Student: The target is ferritin from a Tissierellia bacterium: MNKELLKGLVEQINLELQSAYIYFGMASYLEESGFAGFSHWMKVQVKEEVSHAMRIYDFLQERGEHIEMLPFEKVDVDYDSVLDVWEKSLVHEKFITASIDKLANLAFDLKDFSAMGMLQWFVDEQVEEEDHFGGAVAQLQMAEGKGSTMLMLDREFGRREG

The starting binder is this nanobody: QVQLQESGGGLVQAGGSLRLSCTTSGLTLSLYYLSWFRQAPGEEREFVGAISWSGGSTDYADSVKGRFTISRDNAKNTFYLQMNSLKTEDTAVYYCAASPFRSATLLAAYAYWGQGTQVTVSS

In silico complex, binder last:
């Protein structure tokens, strides 16, 4: 595998695991704020981000590559509001989309078709992630922090399967 | 569209002080973790410090802890690095950066970077 592409994929494993840790910190804030449903939604996302990291890891192992493990950063557990959590989450997901797109473009330029095939799954996944997070932001914006609406959304988000 | 611009660099005597500013446009500053990095000639870019979205949490490299302070003014789309008790080892190009989260070791984690401002500390 090209060394720049390998380095980027190893870094992406770390970014996906860092994303899981970030969403776990958000879940902690949401639980302490009395919103078990919103917290559950984020804990499901934690598990999904771990599975994303494992997908890249498994691919690199199948390619016979050496995988360096990078350190994690500490995460925040204090936020301004439920809306603030999802707004920051959306910014984060857009950053991950850009990171995935950059790697996919590199794999395409290198004609590394098996890497491009693996990355295509992430390209498609990020379309769904941005739609899901963007929809959550829109609902929370419409709620305007109104207590009965927030409790209804909390229950709805708590129905997320996973 | 997104721009970060450092200012306030220059020449200063060892033991002196300098204040850097990073003016931003094209982003909602309150949604970003904001960081300073520096790069001496022939060295890799190194983390100096970071400030959380609200300013409630700061983190610094051991080499600058207690001497440097990061602050932010989200209303002015600006954040700052106050550098006190400067040493010749602090001579570098200083960069401001923004990201959805802090990273000291992974430069790819930073979505946006400034152009850099030179700080020279003379003995």

How does it sit?

Tutor: Numbering runs sequentially along each chain. The binder's CDR3 lays Pro100, Phe101, Leu106 and Ala111 against a helical target surface that includes Leu15, Ile22, Val91, His92 and Phe95. Binder Arg102 forms a salt bridge with target loop residue Glu73. From CDR1, Leu31 and Tyr32 touch target Val91, while CDR2's Trp53 rests on target Asp76, Tyr79 and Lys88. All structures and binding changes here are computed, and none is confirmed by measurement.

Student: What does Trp53→Arg/Ser99→Gly/Ala104→Ser/Thr105→Ser do to the binder?

Tutor: It is predicted to bind worse. Arg53 pairs with target Asp76 but loses Tyr79 and brings its positive charge near Lys88. Binder Pro100 also leaves target Val91. Repulsion may contribute, though four simultaneous substitutions obscure the cause.

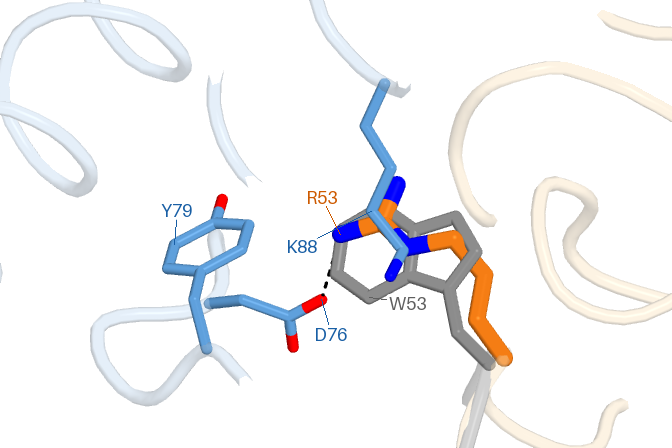
Trp53→Arg beside target Asp76, Tyr79 and Lys88, with the old side chain gray, the new one orange and target residues blue. The close-ups each come from a single predicted structure, whose polar contacts are dashed; the discussion ignores those that don't recur across predictions.

Student: And Ala104→Arg alone, in CDR3?

Tutor: Predicted affinity is higher, making this the incumbent, the best design so far. Either residue hydrogen-bonds to target Glu73 through its backbone, so the contacts don't explain the gain. Positive charge near an acidic loop might help.

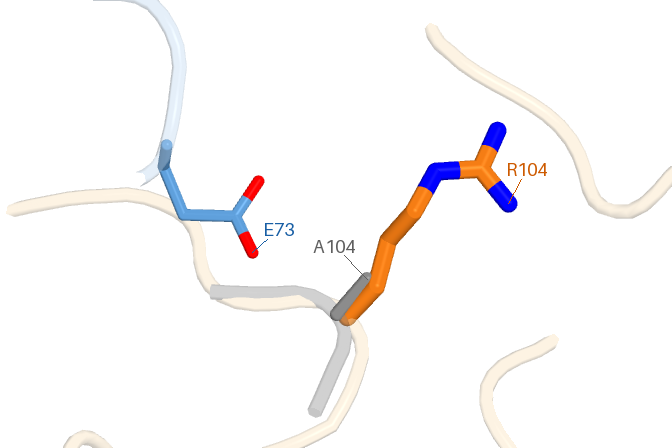
Ala104→Arg with target Glu73.

Student: What about Leu31→His in CDR1?

Tutor: It is predicted to be tolerated, with no clear gain, so the incumbent stays. Histidine rests on target Val91 as leucine does, suggesting that this contact accepts a more polar side chain.

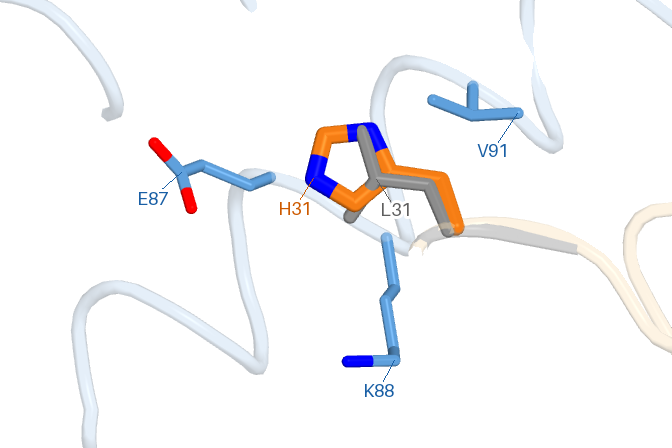
Leu31→His with target Glu87, Lys88 and Val91.

Student: How does Ser103→His/Ala109→Leu fare?

Tutor: The calculation strongly disfavors it. Both positions go from grazing the target to real contact: His103 hydrogen-bonds to target Pro71's backbone, and Leu109 meets target Leu15. But binder Leu106 shifts from Leu15 to target Leu70, so the added bulk may displace existing packing.

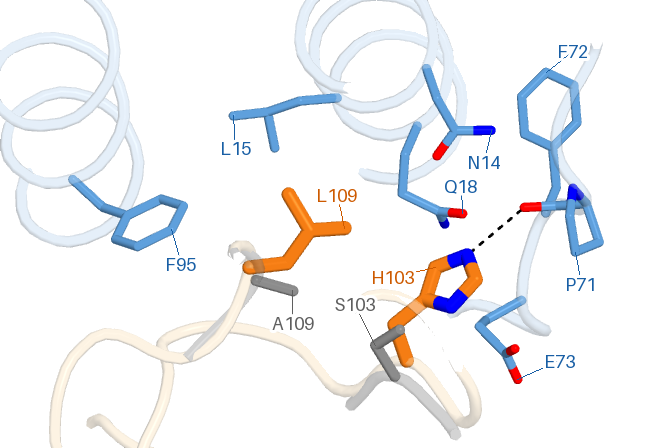
Ser103→His/Ala109→Leu amid target residues including Leu15, Pro71 and Glu73.

Student: Suppose we take Arg102→Ser/Ala111→Gly.

Tutor: Predicted affinity is about the same, and the incumbent stands. The salt bridge to target Glu73 disappears, and binder positions 101 and 111 stop packing against target Phe95. Those contacts seem dispensable here, unless binder Leu31's new contact with target Glu87 compensates.

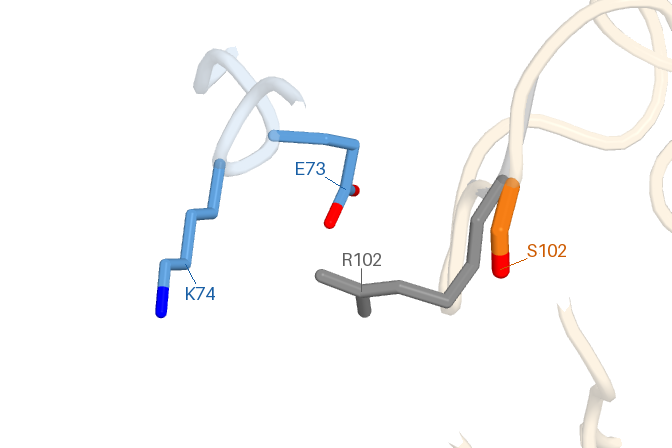
Arg102→Ser with target Glu73 and Lys74.

Student: What comes of Tyr33→Trp/Ala109→Gly?

Tutor: This variant is predicted to bind better and becomes the incumbent. In CDR1, Trp33 keeps tyrosine's hydrogen bond to target Asp76 and adds packing against it with its larger ring. Gly109, like alanine, only skims target Leu15 and Phe95. Either substitution could be responsible.

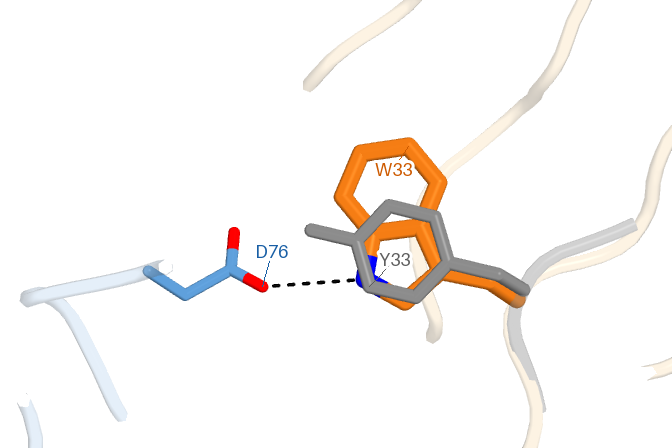
Tyr33→Trp with target Asp76.

Student: And Ala108→Gly/Tyr110→His, further along CDR3?

Tutor: Predicted affinity is much lower. Both original residues only brush the target. His110 now hydrogen-bonds to target Asn14 and lies against Leu15, while binder Leu106 loses target Glu11 and Leu15, and Pro100 loses target Val91. The loop appears to settle differently, perhaps costing more than the new bond returns.

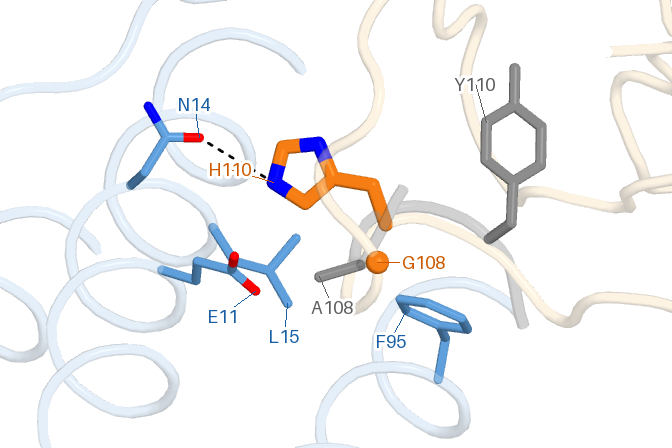
Ala108→Gly/Tyr110→His with target Glu11, Asn14, Leu15 and Phe95.

Student: What happens with Leu31→Tyr/Tyr32→Leu/Trp33→Lys/Arg102→Gln?

Tutor: It is predicted to bind far worse. In the incumbent, the three CDR1 residues hold target Val91 and Asp76, while Arg102 sits only loosely by target Glu73 and Lys74. The variant has no reliable placement, so its contacts cannot be read or any substitution singled out.

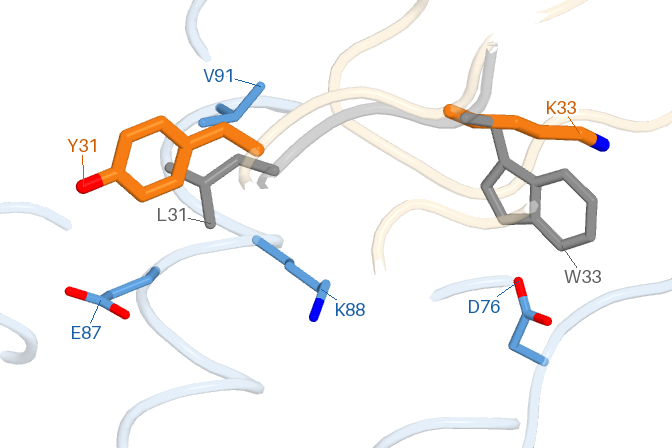
Leu31→Tyr and Trp33→Lys, overlaid on the earlier design's pose, with target Asp76, Glu87, Lys88 and Val91.

Student: How about Phe101→Met by itself?

Tutor: The calculation sees little difference, so phenylalanine stays. Its ring touches target Leu15, Gln18, Ile22, His92 and Phe95, whereas methionine keeps just Leu15 and Gln18. A flexible hydrophobic side chain apparently serves here too.

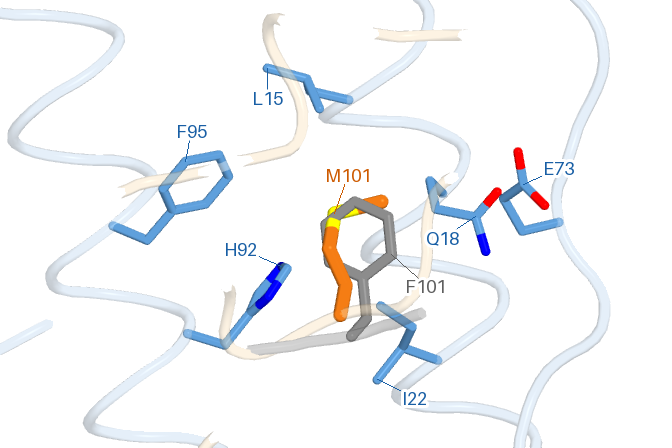
Phe101→Met amid target residues including Leu15, Gln18, Ile22, His92 and Phe95.

Student: And Leu106→Ala?

Tutor: That is predicted to be damaging. Leucine lies against target Glu11 and Leu15, but alanine makes no lasting contact. Binder Pro100, Phe101 and Ala111 each lose a hydrophobic partner as nearby tyrosines gain contacts. Leucine's bulk probably helps seat the whole loop.

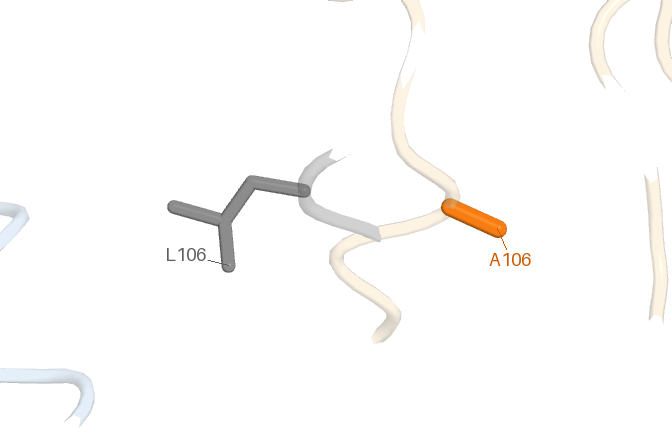
Leu106→Ala, with the old binder overlaid on the new pose and no target residue near enough to draw.

Student: Where does Trp33→Tyr/Trp53→Arg/Arg104→Gly/Leu106→Asn lead?

Tutor: To much lower predicted affinity, with no dependable pose. The substitutions replace both tryptophans at target Asp76, the arginine beside Glu73 and the leucine on Leu15. Losing Leu106 is a plausible contributor, given the alanine result, but it is not isolated here.

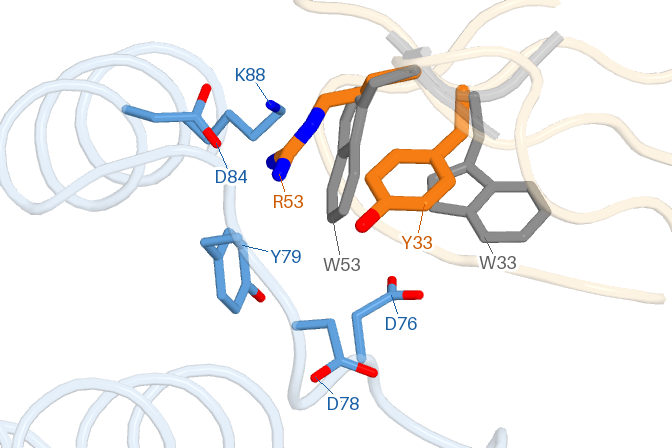
Trp53→Arg and Trp33→Tyr, overlaid on the earlier design's pose, with target residues including Asp76, Tyr79 and Lys88.

Student: What of Trp53→Tyr/Phe101→Gln/Ala108→Thr/Gly109→Asp?

Tutor: It is heavily disfavored by the calculation. Of their former target partners, Tyr53 keeps only Lys88 and Gln101 only Ile22. Thr108 gains target Phe95 and Ser99, and Asp109 forms a salt bridge with target Lys102, yet binder Leu106 loses its contacts. Polar groups may suit this largely hydrophobic patch poorly.

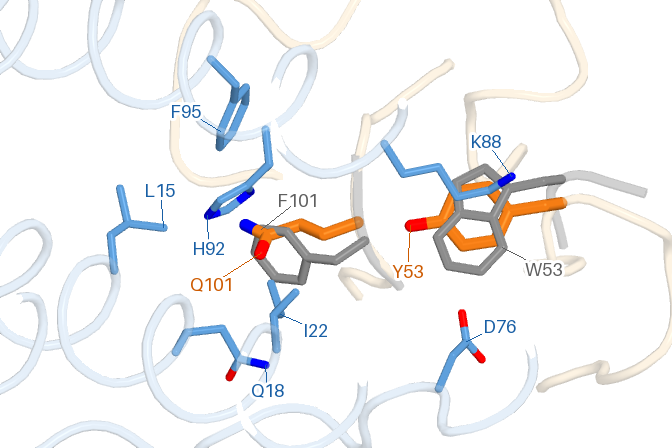
Phe101→Gln and Trp53→Tyr with target residues including Ile22, Lys88, His92 and Phe95.

Student: And Trp33→Tyr/Trp53→Tyr/Ser103→Ala/Thr105→Gly?

Tutor: The calculation favors it, and it takes over as incumbent. Tyr33 retains both the bond and the packing at target Asp76, while Tyr53 keeps only Lys88. Ala103 gives up serine's hydrogen bond to target Glu73, and Gly105 remains marginal. Binder Arg104 loses its backbone bond but now packs against Glu73, as does Leu106. Smaller neighbors might allow that repacking, though no substitution can be credited alone.

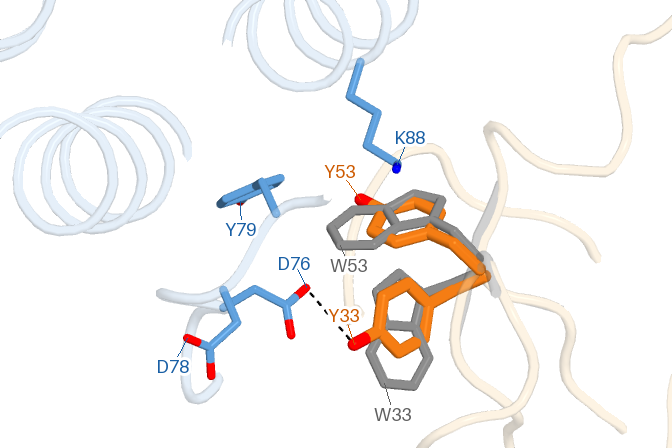
Trp53→Tyr and Trp33→Tyr with target Asp76, Asp78, Tyr79 and Lys88.

Student: From there, what does Tyr53→Ile/Leu106→Thr do?

Tutor: Predicted affinity falls steeply. Ile53 still touches target Lys88, and Thr106 swaps packing on Glu73 for a hydrogen bond. However, binder Tyr33 lets go of target Asp76, and Arg104 stops packing on Glu73. One new bond seems a poor exchange for those contacts.

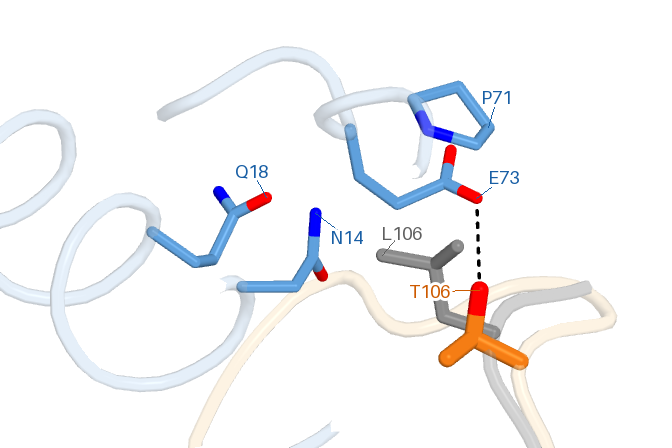
Leu106→Thr with target Asn14, Gln18, Pro71 and Glu73.

Student: And Tyr53→Trp/Arg102→Ser?

Tutor: The pair is predicted to bind worse. Tryptophan regains target Asp76 and Tyr79, but Ser102 cannot keep the salt bridge to Glu73, and binder Leu106 leaves that residue too. Serine was tolerated in an earlier combination, so either the bridge matters more now or tryptophan fits less well.

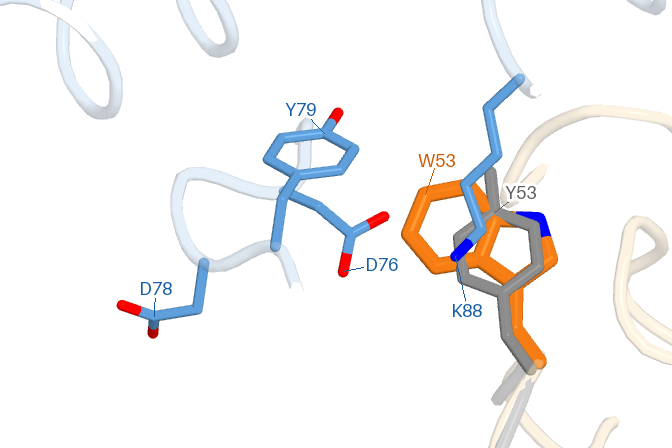
Tyr53→Trp with target Asp76, Asp78, Tyr79 and Lys88.

Student: What about Tyr32→Phe/Tyr53→Phe?

Tutor: It is predicted to be very damaging, although only two hydroxyls are removed. The rings still meet target Val91 and Lys88, respectively. Binder Tyr33 loses target Asp76, which pairs with binder Arg102 instead. One or both hydroxyls may help position the loops indirectly.

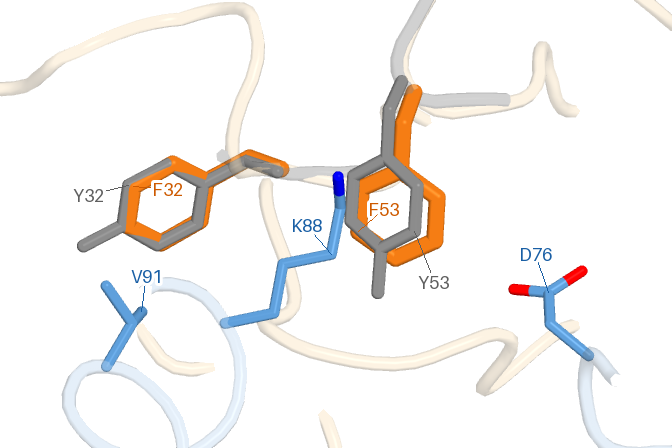
Tyr32→Phe/Tyr53→Phe with target Asp76, Lys88 and Val91.

Student: How does Phe101→Ile/Leu106→Asn compare?

Tutor: Its predicted affinity is far lower. Ile101 keeps target Ile22 and His92 but loses Gln18, and Asn106 finds no stable partner in place of Glu73. Binder Arg102 moves from Glu73 to target Lys74 and Asp76. This fits a need for hydrophobic bulk at 106, though isoleucine may share the blame.

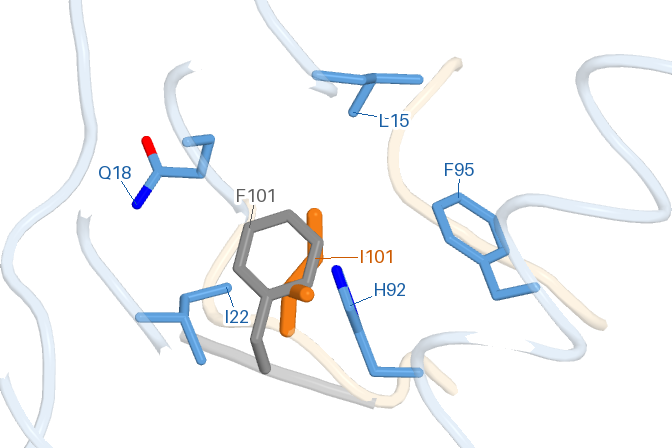
Phe101→Ile with target Leu15, Gln18, Ile22, His92 and Phe95.

Student: And Pro100→Trp?

Tutor: The variant is predicted to bind much worse and has no trustworthy pose. Proline nestles against target Val91, His92 and Phe95 while restraining the backbone. Tryptophan is probably too large for that space, and it also removes the restraint.

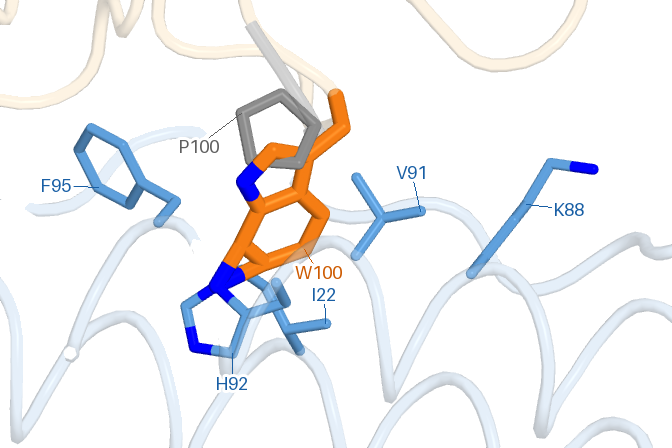
Pro100→Trp with target Ile22, Lys88, Val91, His92 and Phe95.

Student: Which design comes out best overall?

Tutor: The one carrying Trp53→Tyr/Ser103→Ala/Ala104→Arg/Thr105→Gly/Ala109→Gly, with position 33 back at tyrosine. It is predicted to bind far better than the start, with a confidently modelled interface: QVQLQESGGGLVQAGGSLRLSCTTSGLTLSLYYLSWFRQAPGEEREFVGAISYSGGSTDYADSVKGRFTISRDNAKNTFYLQMNSLKTEDTAVYYCAASPFRARGLLAGYAYWGQGTQVTVSS

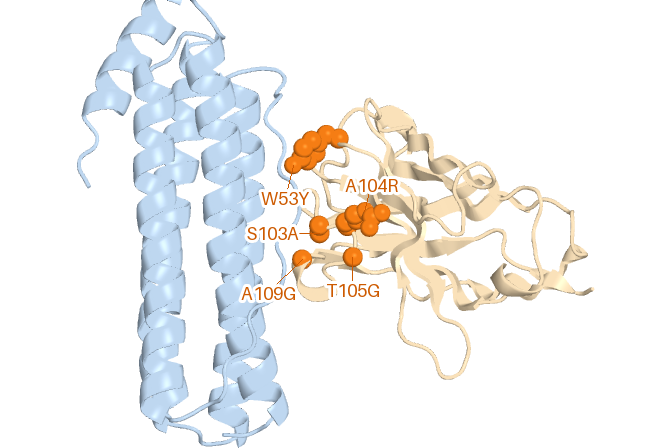
The final complex, with the target pale blue, the binder pale orange and side chains that differ from the start as orange spheres.

Student: So what does this target want from a binder?

Tutor: The predictions favor compact Pro100 against target Val91, His92 and Phe95, and a sizeable hydrophobic residue at 101 near target Gln18 and Ile22, with methionine an acceptable alternative to phenylalanine. They favor leucine at 106, where every shorter or polar replacement belongs to a disfavored variant.

Along the target's acidic loop, they favor Arg104 near Glu73 and an aromatic hydrogen-bond donor at 33 facing Asp76. Arg102's salt bridge helps only in some settings, if at all. Tyrosines at 32 and 53, against target Val91 and Lys88, and small residues at 103, 105 and 109 are also favored, though only on the evidence of combined substitutions.

The calculations argue against bulk at 100, shrinking Leu106 and removing both tyrosine hydroxyls at 32 and 53. They also discourage adding a hydrogen bond or salt bridge at the expense of existing packing.